Ranking minibinder variants against a bacterial RidA family protein

The target is a bacterial RidA family protein, with this sequence: MEKKILATEAAPRAIGPYSQGVVASGRLIFTAGQIAIDPEVGEVVKGDIRAQTRQVLENLRTILKSIGADLGNVVKTTVFLADMNDFAAMNEVYAEYFAAQCPARSTVEVSRLPKDVKVEIECIAVID

The starting minibinder is: GVSLGEVMAAMELLKQALAQGDVKEVYKYANEVEDMLEQMDDKEEAARIRAEVNELYDEYYEQRIERRRQNQ

This is the structural model for those sequences.
Amino acid sequence: MEKKILATEAAPRAIGPYSQGVVASGRLIFTAGQIAIDPEVGEVVKGDIRAQTRQVLENLRTILKSIGADLGNVVKTTVFLADMNDFAAMNEVYAEYFAAQCPARSTVEVSRLPKDVKVEIECIAVID
Amino acid sequence: GVSLGEVMAAMELLKQALAQGDVKEVYKYANEVEDMLEQMDDKEEAARIRAEVNELYDEYYEQRIERRRQNQ
């Protein structure tokens, strides 16, 4: 598999834990959108956007680990927020999980999310 | 109004549940504390307590995540 980070000064510079683009080759993994359900109890975690973002990213990691992949294989994420005012707090936690060779990312605000959670994230990853 | 003393008593029960790792008790006392914070007249104090509770949740969920990784 290949994961190549795109960076060009001819487009707006990346100013966070994301890349302008990623060139990828290999077998594609598409995850379902994950919400902050604690898998041990089947309930949405207590707490604010930070706790929810952390659980979402751990759920994504667990899915990828089930086929021998990890977050380093992710090439694209899509983040759905119930409130764009939560962006900075979500982004702080997100940066703990995607620190280098970051996926490309889209972040949008939506009217509602399942179970009225604060965040949902889906990703595309590649493996050999 | 709910008094600060009542909130802090519920907070102690929540802290005990978090330390014991009893998930059902955690959800029970977390709901009680959240309800009490909504009823507090002193909104600045409620916000301070909510920040403390969120830190406790972060630590609790981090410990559970770490345990889950070690068991895989």
């Amino acid at each position: 598999m290949e994961k190549k980070i795109l960076a060009t000064e001819a487009a707006p510079r990346a100013i966070g834990p994301y890349s302008q683009g990623v060139v990828a080759s290999g077998r594609l993994i598409f995850t379902a959108g994950q919400i902050a359900i604690d898998p041990e109890v089947g309930e949405v975690v207590k707490g604010d956007i930070r706790a929810q973002t952390r659980q979402v990213l751990e759920n994504l990691r667990t899915i990828l680990k089930s086929i021998g992949a990890d977050l380093g294989n992710v090439v694209k994420t899509t983040v759905f927020l119930a409130d764009m005012n939560d962006f900075a707090a979500m982004n702080e936690v997100y940066a703990e999980y995607f620190a280098a060779q970051c996926p490309a990312r889209s972040t949008v605000e939506v009217s509602r999310l399942p179970k009225d959670v604060k965040v949902e994230i889906e990703c595309i990853a590649v493996i050999d | 109004g709910v008094s600060l003393g009542e909130v802090m008593a519920a907070m102690e029960l929540l802290k005990q549940a978090l330390a014991q790792g009893d998930v059902k008790e955690v959800y029970k006392y977390a709901n009680e504390v959240e309800d009490m914070l909504e009823q507090m007249d002193d909104k600045e104090e409620a916000a301070r307590i909510r920040a403390e509770v969120n830190e406790l949740y972060d630590e609790y969920y981090e410990q559970r995540i770490e345990r889950r990784r070690q068991n895989q």

All structures and outcomes here are computational predictions, and none has been tested experimentally.

Trial 1, V23A/D58N, gives a predicted gain over the start and becomes the parent sequence, on which later mutations are built and judged. In binder helix 2, the smaller Ala23 gives up most of valine's contact with target Val41. In helix 3, Asp58 only grazes target Arg50 and Ala51, whereas Asn58 hydrogen bonds to the Ala51 backbone. Binder Arg68 also picks up a salt bridge to target Asp38. The new polar contacts may outweigh the lost packing, but neither mutation is tested alone.

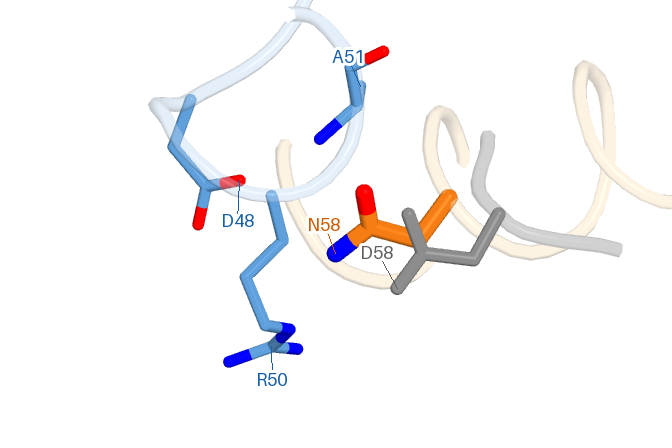
D58N, with the old side chain in gray, the new one in orange, and target Asp48, Arg50 and Ala51 in blue. Only one of the repeated predictions is pictured each time, with dashes for its possible hydrogen bonds; the discussion ignores those that don't recur across predictions.

Trial 2 makes E62I, a large predicted gain that is carried forward. Glu62 in binder helix 3 both rests against target Arg54 and forms a salt bridge with it. Ile62 keeps only the packing, and binder Tyr61 gains contact with target Ala51. Arginine has a hydrocarbon stem below its charged tip, and covering that stem may be worth more here than pairing with the charge.

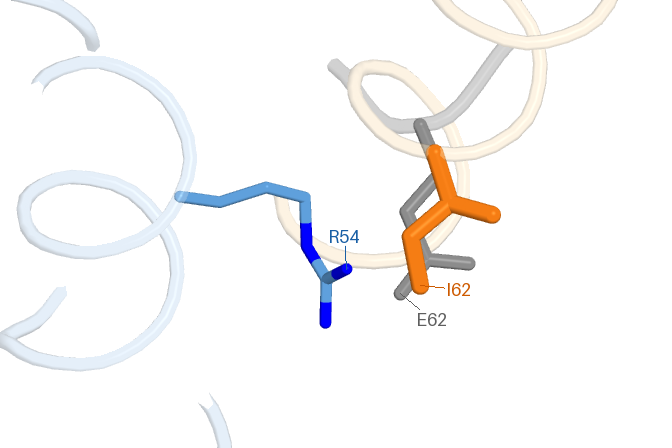
E62I beside target Arg54.

In trial 3, N31G/Y57L is predicted to be strongly beneficial, making it the new parent sequence. Gly31 in binder helix 2 loses asparagine's hydrogen bond to target Lys46. In helix 3, Tyr57 covers target Lys46 and Gly47, while Leu57 touches only Lys46. Binder Glu34 now lies along Lys46 and hydrogen bonds to the Gly47 backbone, and binder Asn58 bonds to target Asp48. The smaller side chains may together let this target loop settle against other partners.

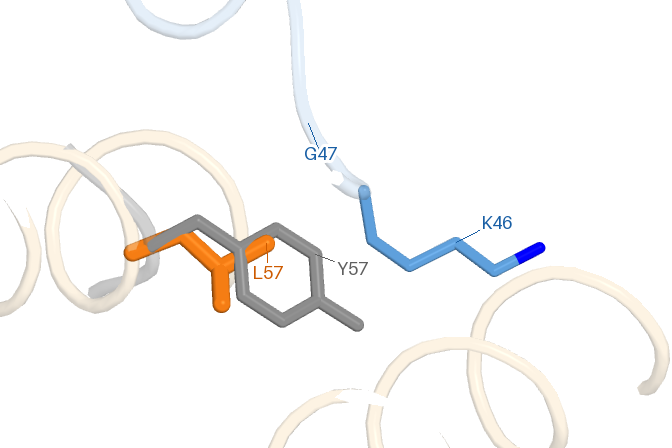
Y57L next to target Lys46 and Gly47.

Trial 4, A23Y/K24F, is a predicted loss and is dropped. In binder helix 2, Ala23 touches target Glu40, whereas Tyr23 reaches Val41 and hydrogen bonds to Asp38. Phe24 replaces a marginal lysine and finds no stable partner. Binder Tyr61 loses contact with target Val45, and binder Arg64 its bond to target Gln55, so the added bulk may unsettle helix 3.

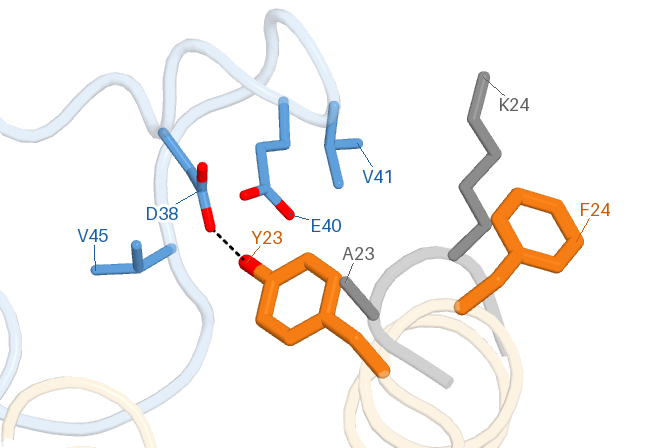
A23Y/K24F with target Asp38, Glu40, Val41 and Val45.

Y27K/R64K, in trial 5, brings a large predicted loss. Tyr27 in binder helix 2 spans target Val41, Glu43 and Lys46, but Lys27 reaches only Glu43, forming a salt bridge. In helix 3, Lys64 retains arginine's salt bridges to target Asp38 and Glu40 but not its hydrogen bond to Gln55. Both lysines match the local charge, which suggests that charge alone cannot replace a broad ring, arginine's branched bonding group, or both.

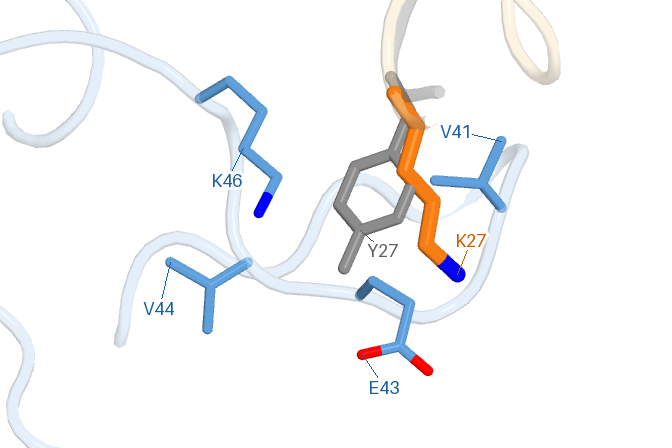
Y27K among target Val41, Glu43, Val44 and Lys46.

Trial 6 introduces A10V/E34F, which is predicted to be neutral, so the parent sequence stays. Position 10 in binder helix 1 has no lasting target contact with either residue. In helix 2, Phe34 loses glutamate's hydrogen bond to the target Gly47 backbone but lies against both Lys46 and Gly47, while binder Asn54 gains a bond to the target Asp48 backbone. These exchanges may roughly cancel.

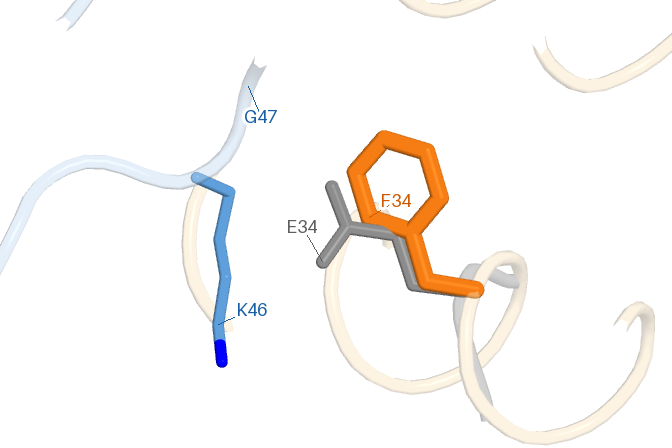
E34F alongside target Lys46 and Gly47.

With Y27W in trial 7, the prediction is essentially unchanged, and the parent sequence keeps Tyr27. Binder Trp27 covers the same target residues, Val41, Glu43 and Lys46, and adds a hydrogen bond to the Val44 backbone, while binder Asn58 loses its packing against target Ala51. Either aromatic ring seems able to cover this loop.

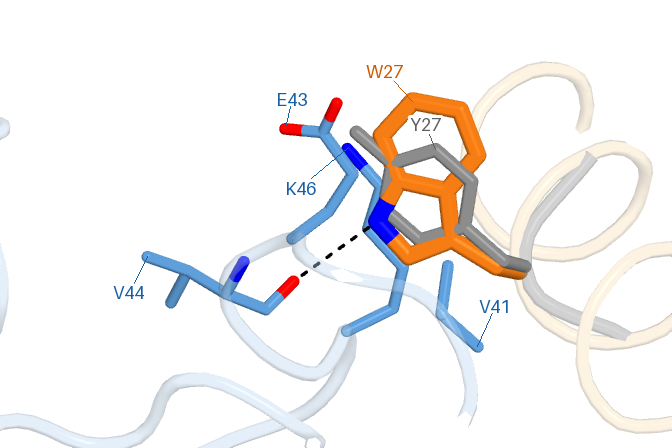
Y27W with target Val41, Glu43, Val44 and Lys46.

Trial 8, N54V/I65R in binder helix 3, is predicted to be strongly deleterious. Val54 touches target Asp48, as asparagine does. Ile65 rests on target Arg54 and Glu58, whereas Arg65 forms a salt bridge to Glu58 and a hydrogen bond to Tyr97, but brings its positive charge near target Arg54 and Arg61. Binder Glu34 also loses its loop contacts. Repulsion is a plausible cause, though N54V may contribute.

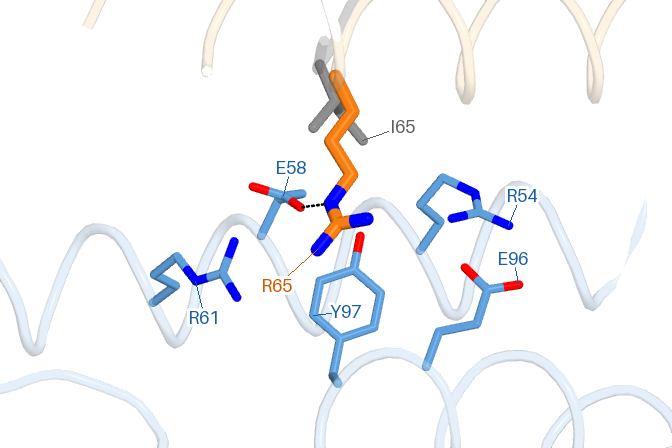
I65R amid target Arg54, Glu58, Arg61, Glu96 and Tyr97.

Trial 9 tests R64Y, and the result is a predicted loss. Binder Tyr64 still reaches target Asp38 and Glu40, but with hydrogen bonds in place of salt bridges and without the bond to Gln55. Binder Asn58 loses its hydrogen bonds too. This acidic patch probably prefers a positive partner that can also reach the neighbouring target helix.

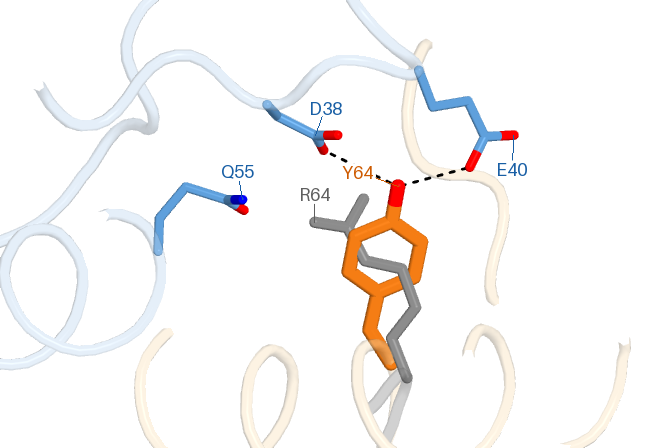
R64Y facing target Asp38, Glu40 and Gln55.

I62P, in trial 10, is predicted to be deleterious. Binder Pro62 still touches target Arg54, but binder Asn58 no longer packs against target Ala51, and binder Arg64 loses its bond to target Gln55. Proline lacks the backbone amide hydrogen that a helix uses, so distortion of helix 3 could explain the changes on either side.

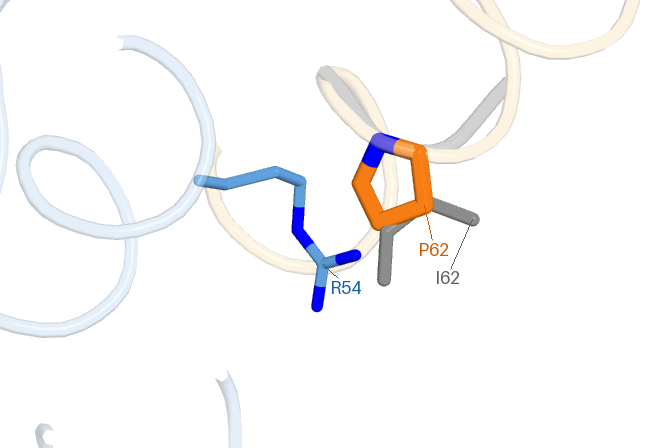
I62P next to target Arg54.

For trial 11, E34V yields a predicted loss. Binder Glu34 lies along target Lys46 and bonds to the Gly47 backbone, while Val34 makes no consistent target contact. Binder Tyr61 also loses its hydrogen bond to the Lys46 backbone. Valine is probably too short to reach a loop that both glutamate and phenylalanine can touch.

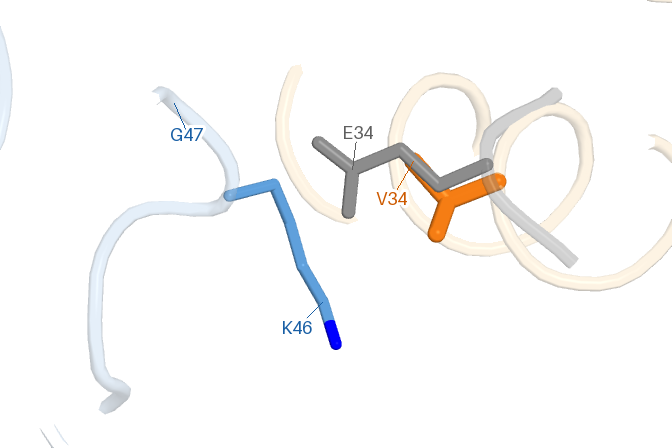
E34V near target Lys46 and Gly47.

Trial 12 combines A30Q/I62D for a large predicted loss. In the parent sequence, Ala30 of helix 2 sits against target Lys46, and Ile62 against target Arg54. The variant cannot be placed reliably on the target, so there are no new contacts to explain the result. Crowding at position 30 and loss of hydrophobic surface at 62 are both possible.

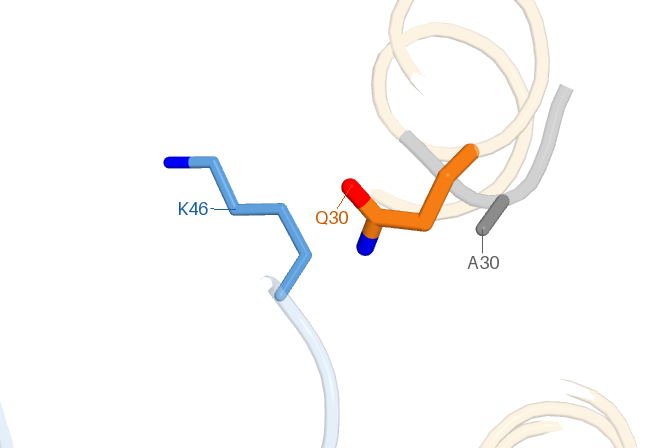
A30Q with target Lys46.

In trial 13, A30D/N58M is predicted to be strongly deleterious. Binder Asp30 touches target Lys46, as alanine does, without forming a salt bridge. Binder Met58 keeps contact with target Arg50 but loses asparagine's hydrogen bonds to Asp48 and the Ala51 backbone. Packing by helix 2 also thins. An unpaired charge, the missing bonds, or both could be responsible.

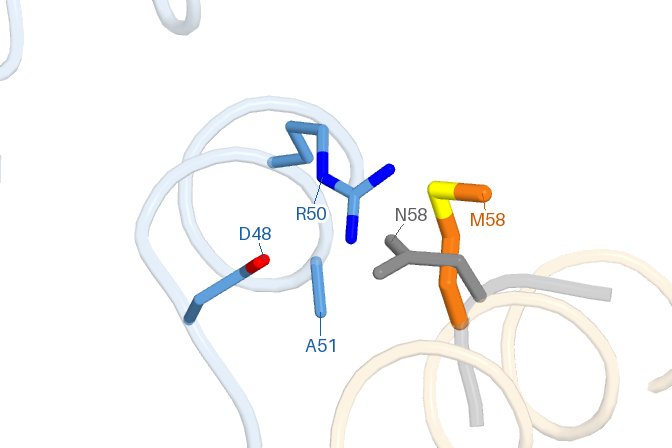
N58M beside target Asp48, Arg50 and Ala51.

Trial 14, K24D, is predicted to be neutral and is not kept. Either residue at this position in binder helix 2 only brushes target Glu40 and Val41. That even a charge reversal makes little difference suggests the position lies outside the working interface.

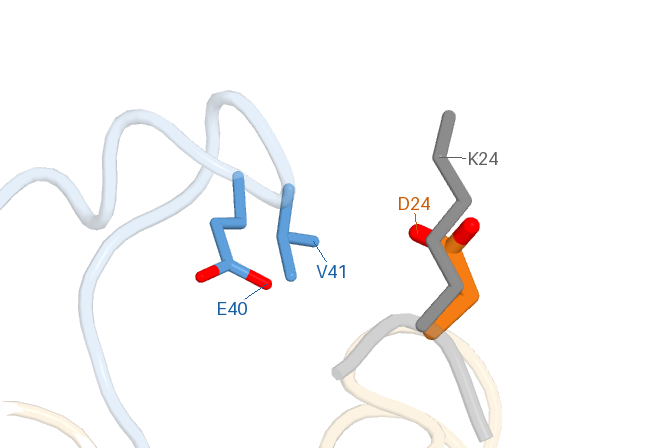
K24D near target Glu40 and Val41.

Trial 15 makes E55Y, with no appreciable predicted change, and the parent sequence stands. Glu55 in binder helix 3 forms a salt bridge with target Arg50, whereas Tyr55 has no persistent partner. The bridge appears dispensable, perhaps because water competes well for both charges.

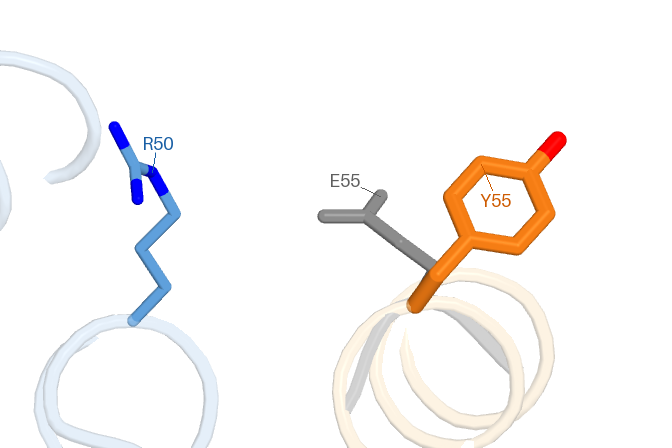
E55Y with target Arg50.

L57E produces a large predicted loss in trial 16. Binder Leu57 presses against target Lys46, but Glu57 hardly meets Lys46 or Gly47 and forms no salt bridge. Binder Glu34 loses its hold on the same residues. The likely reading is that position 57 needs to cover the lysine's hydrocarbon stem, a job poorly suited to a carboxylate.

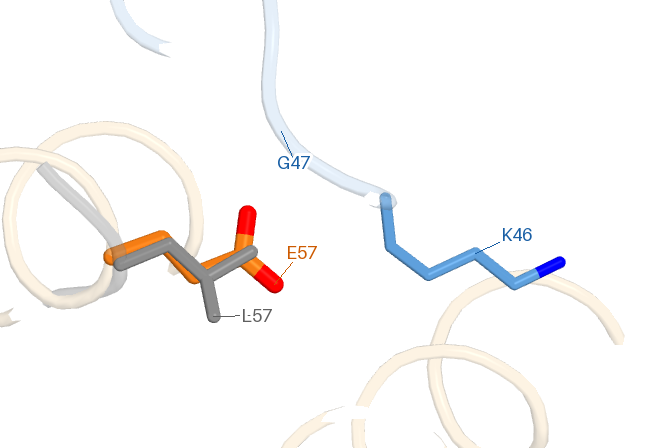
L57E beside target Lys46 and Gly47.

Trial 17, E34F/R64Y, is predicted to be strongly deleterious. It replaces the binder side chains that bond to the target Gly47 backbone and to Asp38, Glu40 and Gln55. No dependable arrangement of the complex emerges, so any explanation is tentative. E34F is tolerated alongside A10V and R64Y alone costs less, which hints that phenylalanine at 34 works only while the Arg64 anchor holds.

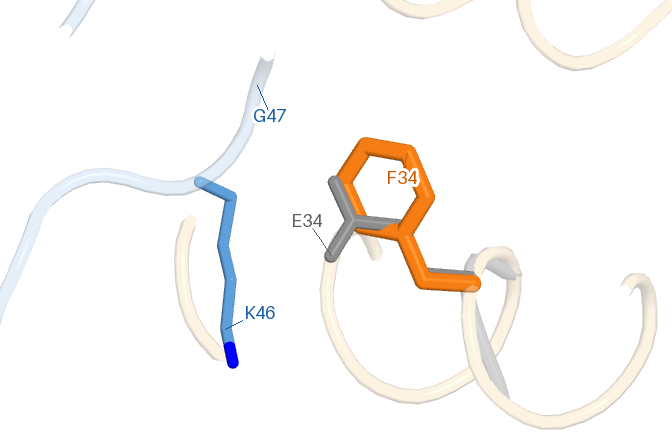
E34F with target Lys46 and Gly47, the variant overlaid on the pose of the parent sequence.

In trial 18, E34Q/E55V gives a large predicted loss. Binder Gln34 only skims target Lys46 and lacks the bond to Gly47, while binder Val55 gives up the salt bridge to target Arg50. Since E55Y removes that bridge harmlessly, suspicion falls on Gln34, although valine's poor fit in helices could also matter.

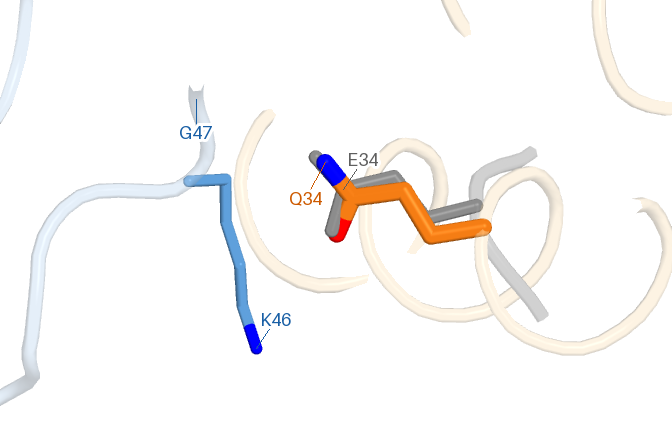
E34Q next to target Lys46 and Gly47.

Trial 19, G31I/Y61R, is predicted to be strongly deleterious. Binder Ile31 adds packing against target Lys46, which glycine scarcely reaches. In helix 3, the binder's new Arg61 keeps tyrosine's contacts with target Val45 and Ala51, but trades the Lys46 backbone bond for a salt bridge to Asp38 and a bond to Gln55. Binder Arg64 loses Gln55, and binder Glu34 loses the loop. The new contacts may displace more useful ones, though the mutations cannot be judged separately.

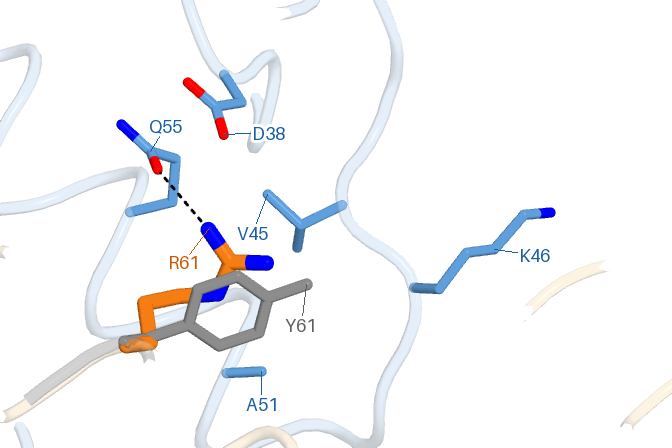
Y61R among target Asp38, Val45, Lys46, Ala51 and Gln55.

The best design overall is the parent sequence from trial 3, carrying V23A/N31G/Y57L/D58N/E62I, a large predicted gain over the start with a confidently modelled interface: GVSLGEVMAAMELLKQALAQGDAKEVYKYAGEVEDMLEQMDDKEEAARIRAEVNELLNEYYIQRIERRRQNQ

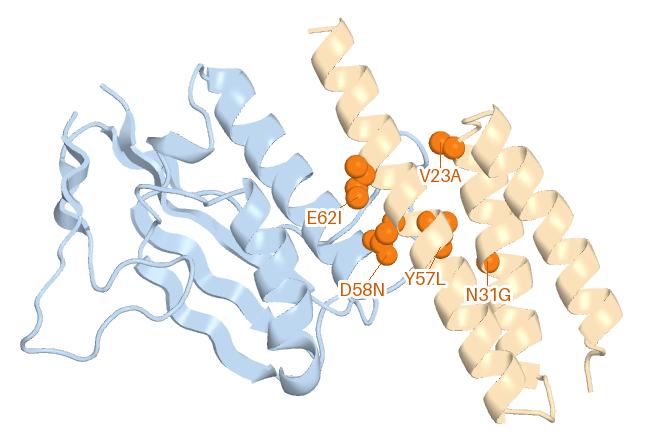
The whole final complex, with the target in pale blue, the binder in pale orange, and side chains that differ from the start as orange spheres.

The predictions favor a binder that surrounds target Lys46 with packing and hydrogen bonds to the nearby backbone. On the binder, that means tyrosine or tryptophan at 27, leucine at 57, and a side chain at 34 that reaches the loop, with glutamate the safest choice. Small residues at 30 and 31, Asn58 bonding to target Asp48 and Ala51, and Tyr61 bonding to the Lys46 backbone also appear favored, though that evidence comes from paired mutations.

Along the target helix, the predictions favor hydrophobic binder residues, Ile62 and probably Ile65, against Arg54. The target's acidic Asp38 and Glu40 are best met by binder Arg64, which also reaches Gln55. Binder positions 10, 24 and 55 look more forgiving. The changes to avoid are acids at 57 or 62, proline within helix 3, valine at 34 and loss of the charge at 64, and probably also extra positive charge at 65. An opposite charge nearby is not enough to make a mutation helpful, since target Lys46 and Arg54 are both best served in these models by packing against their side chains.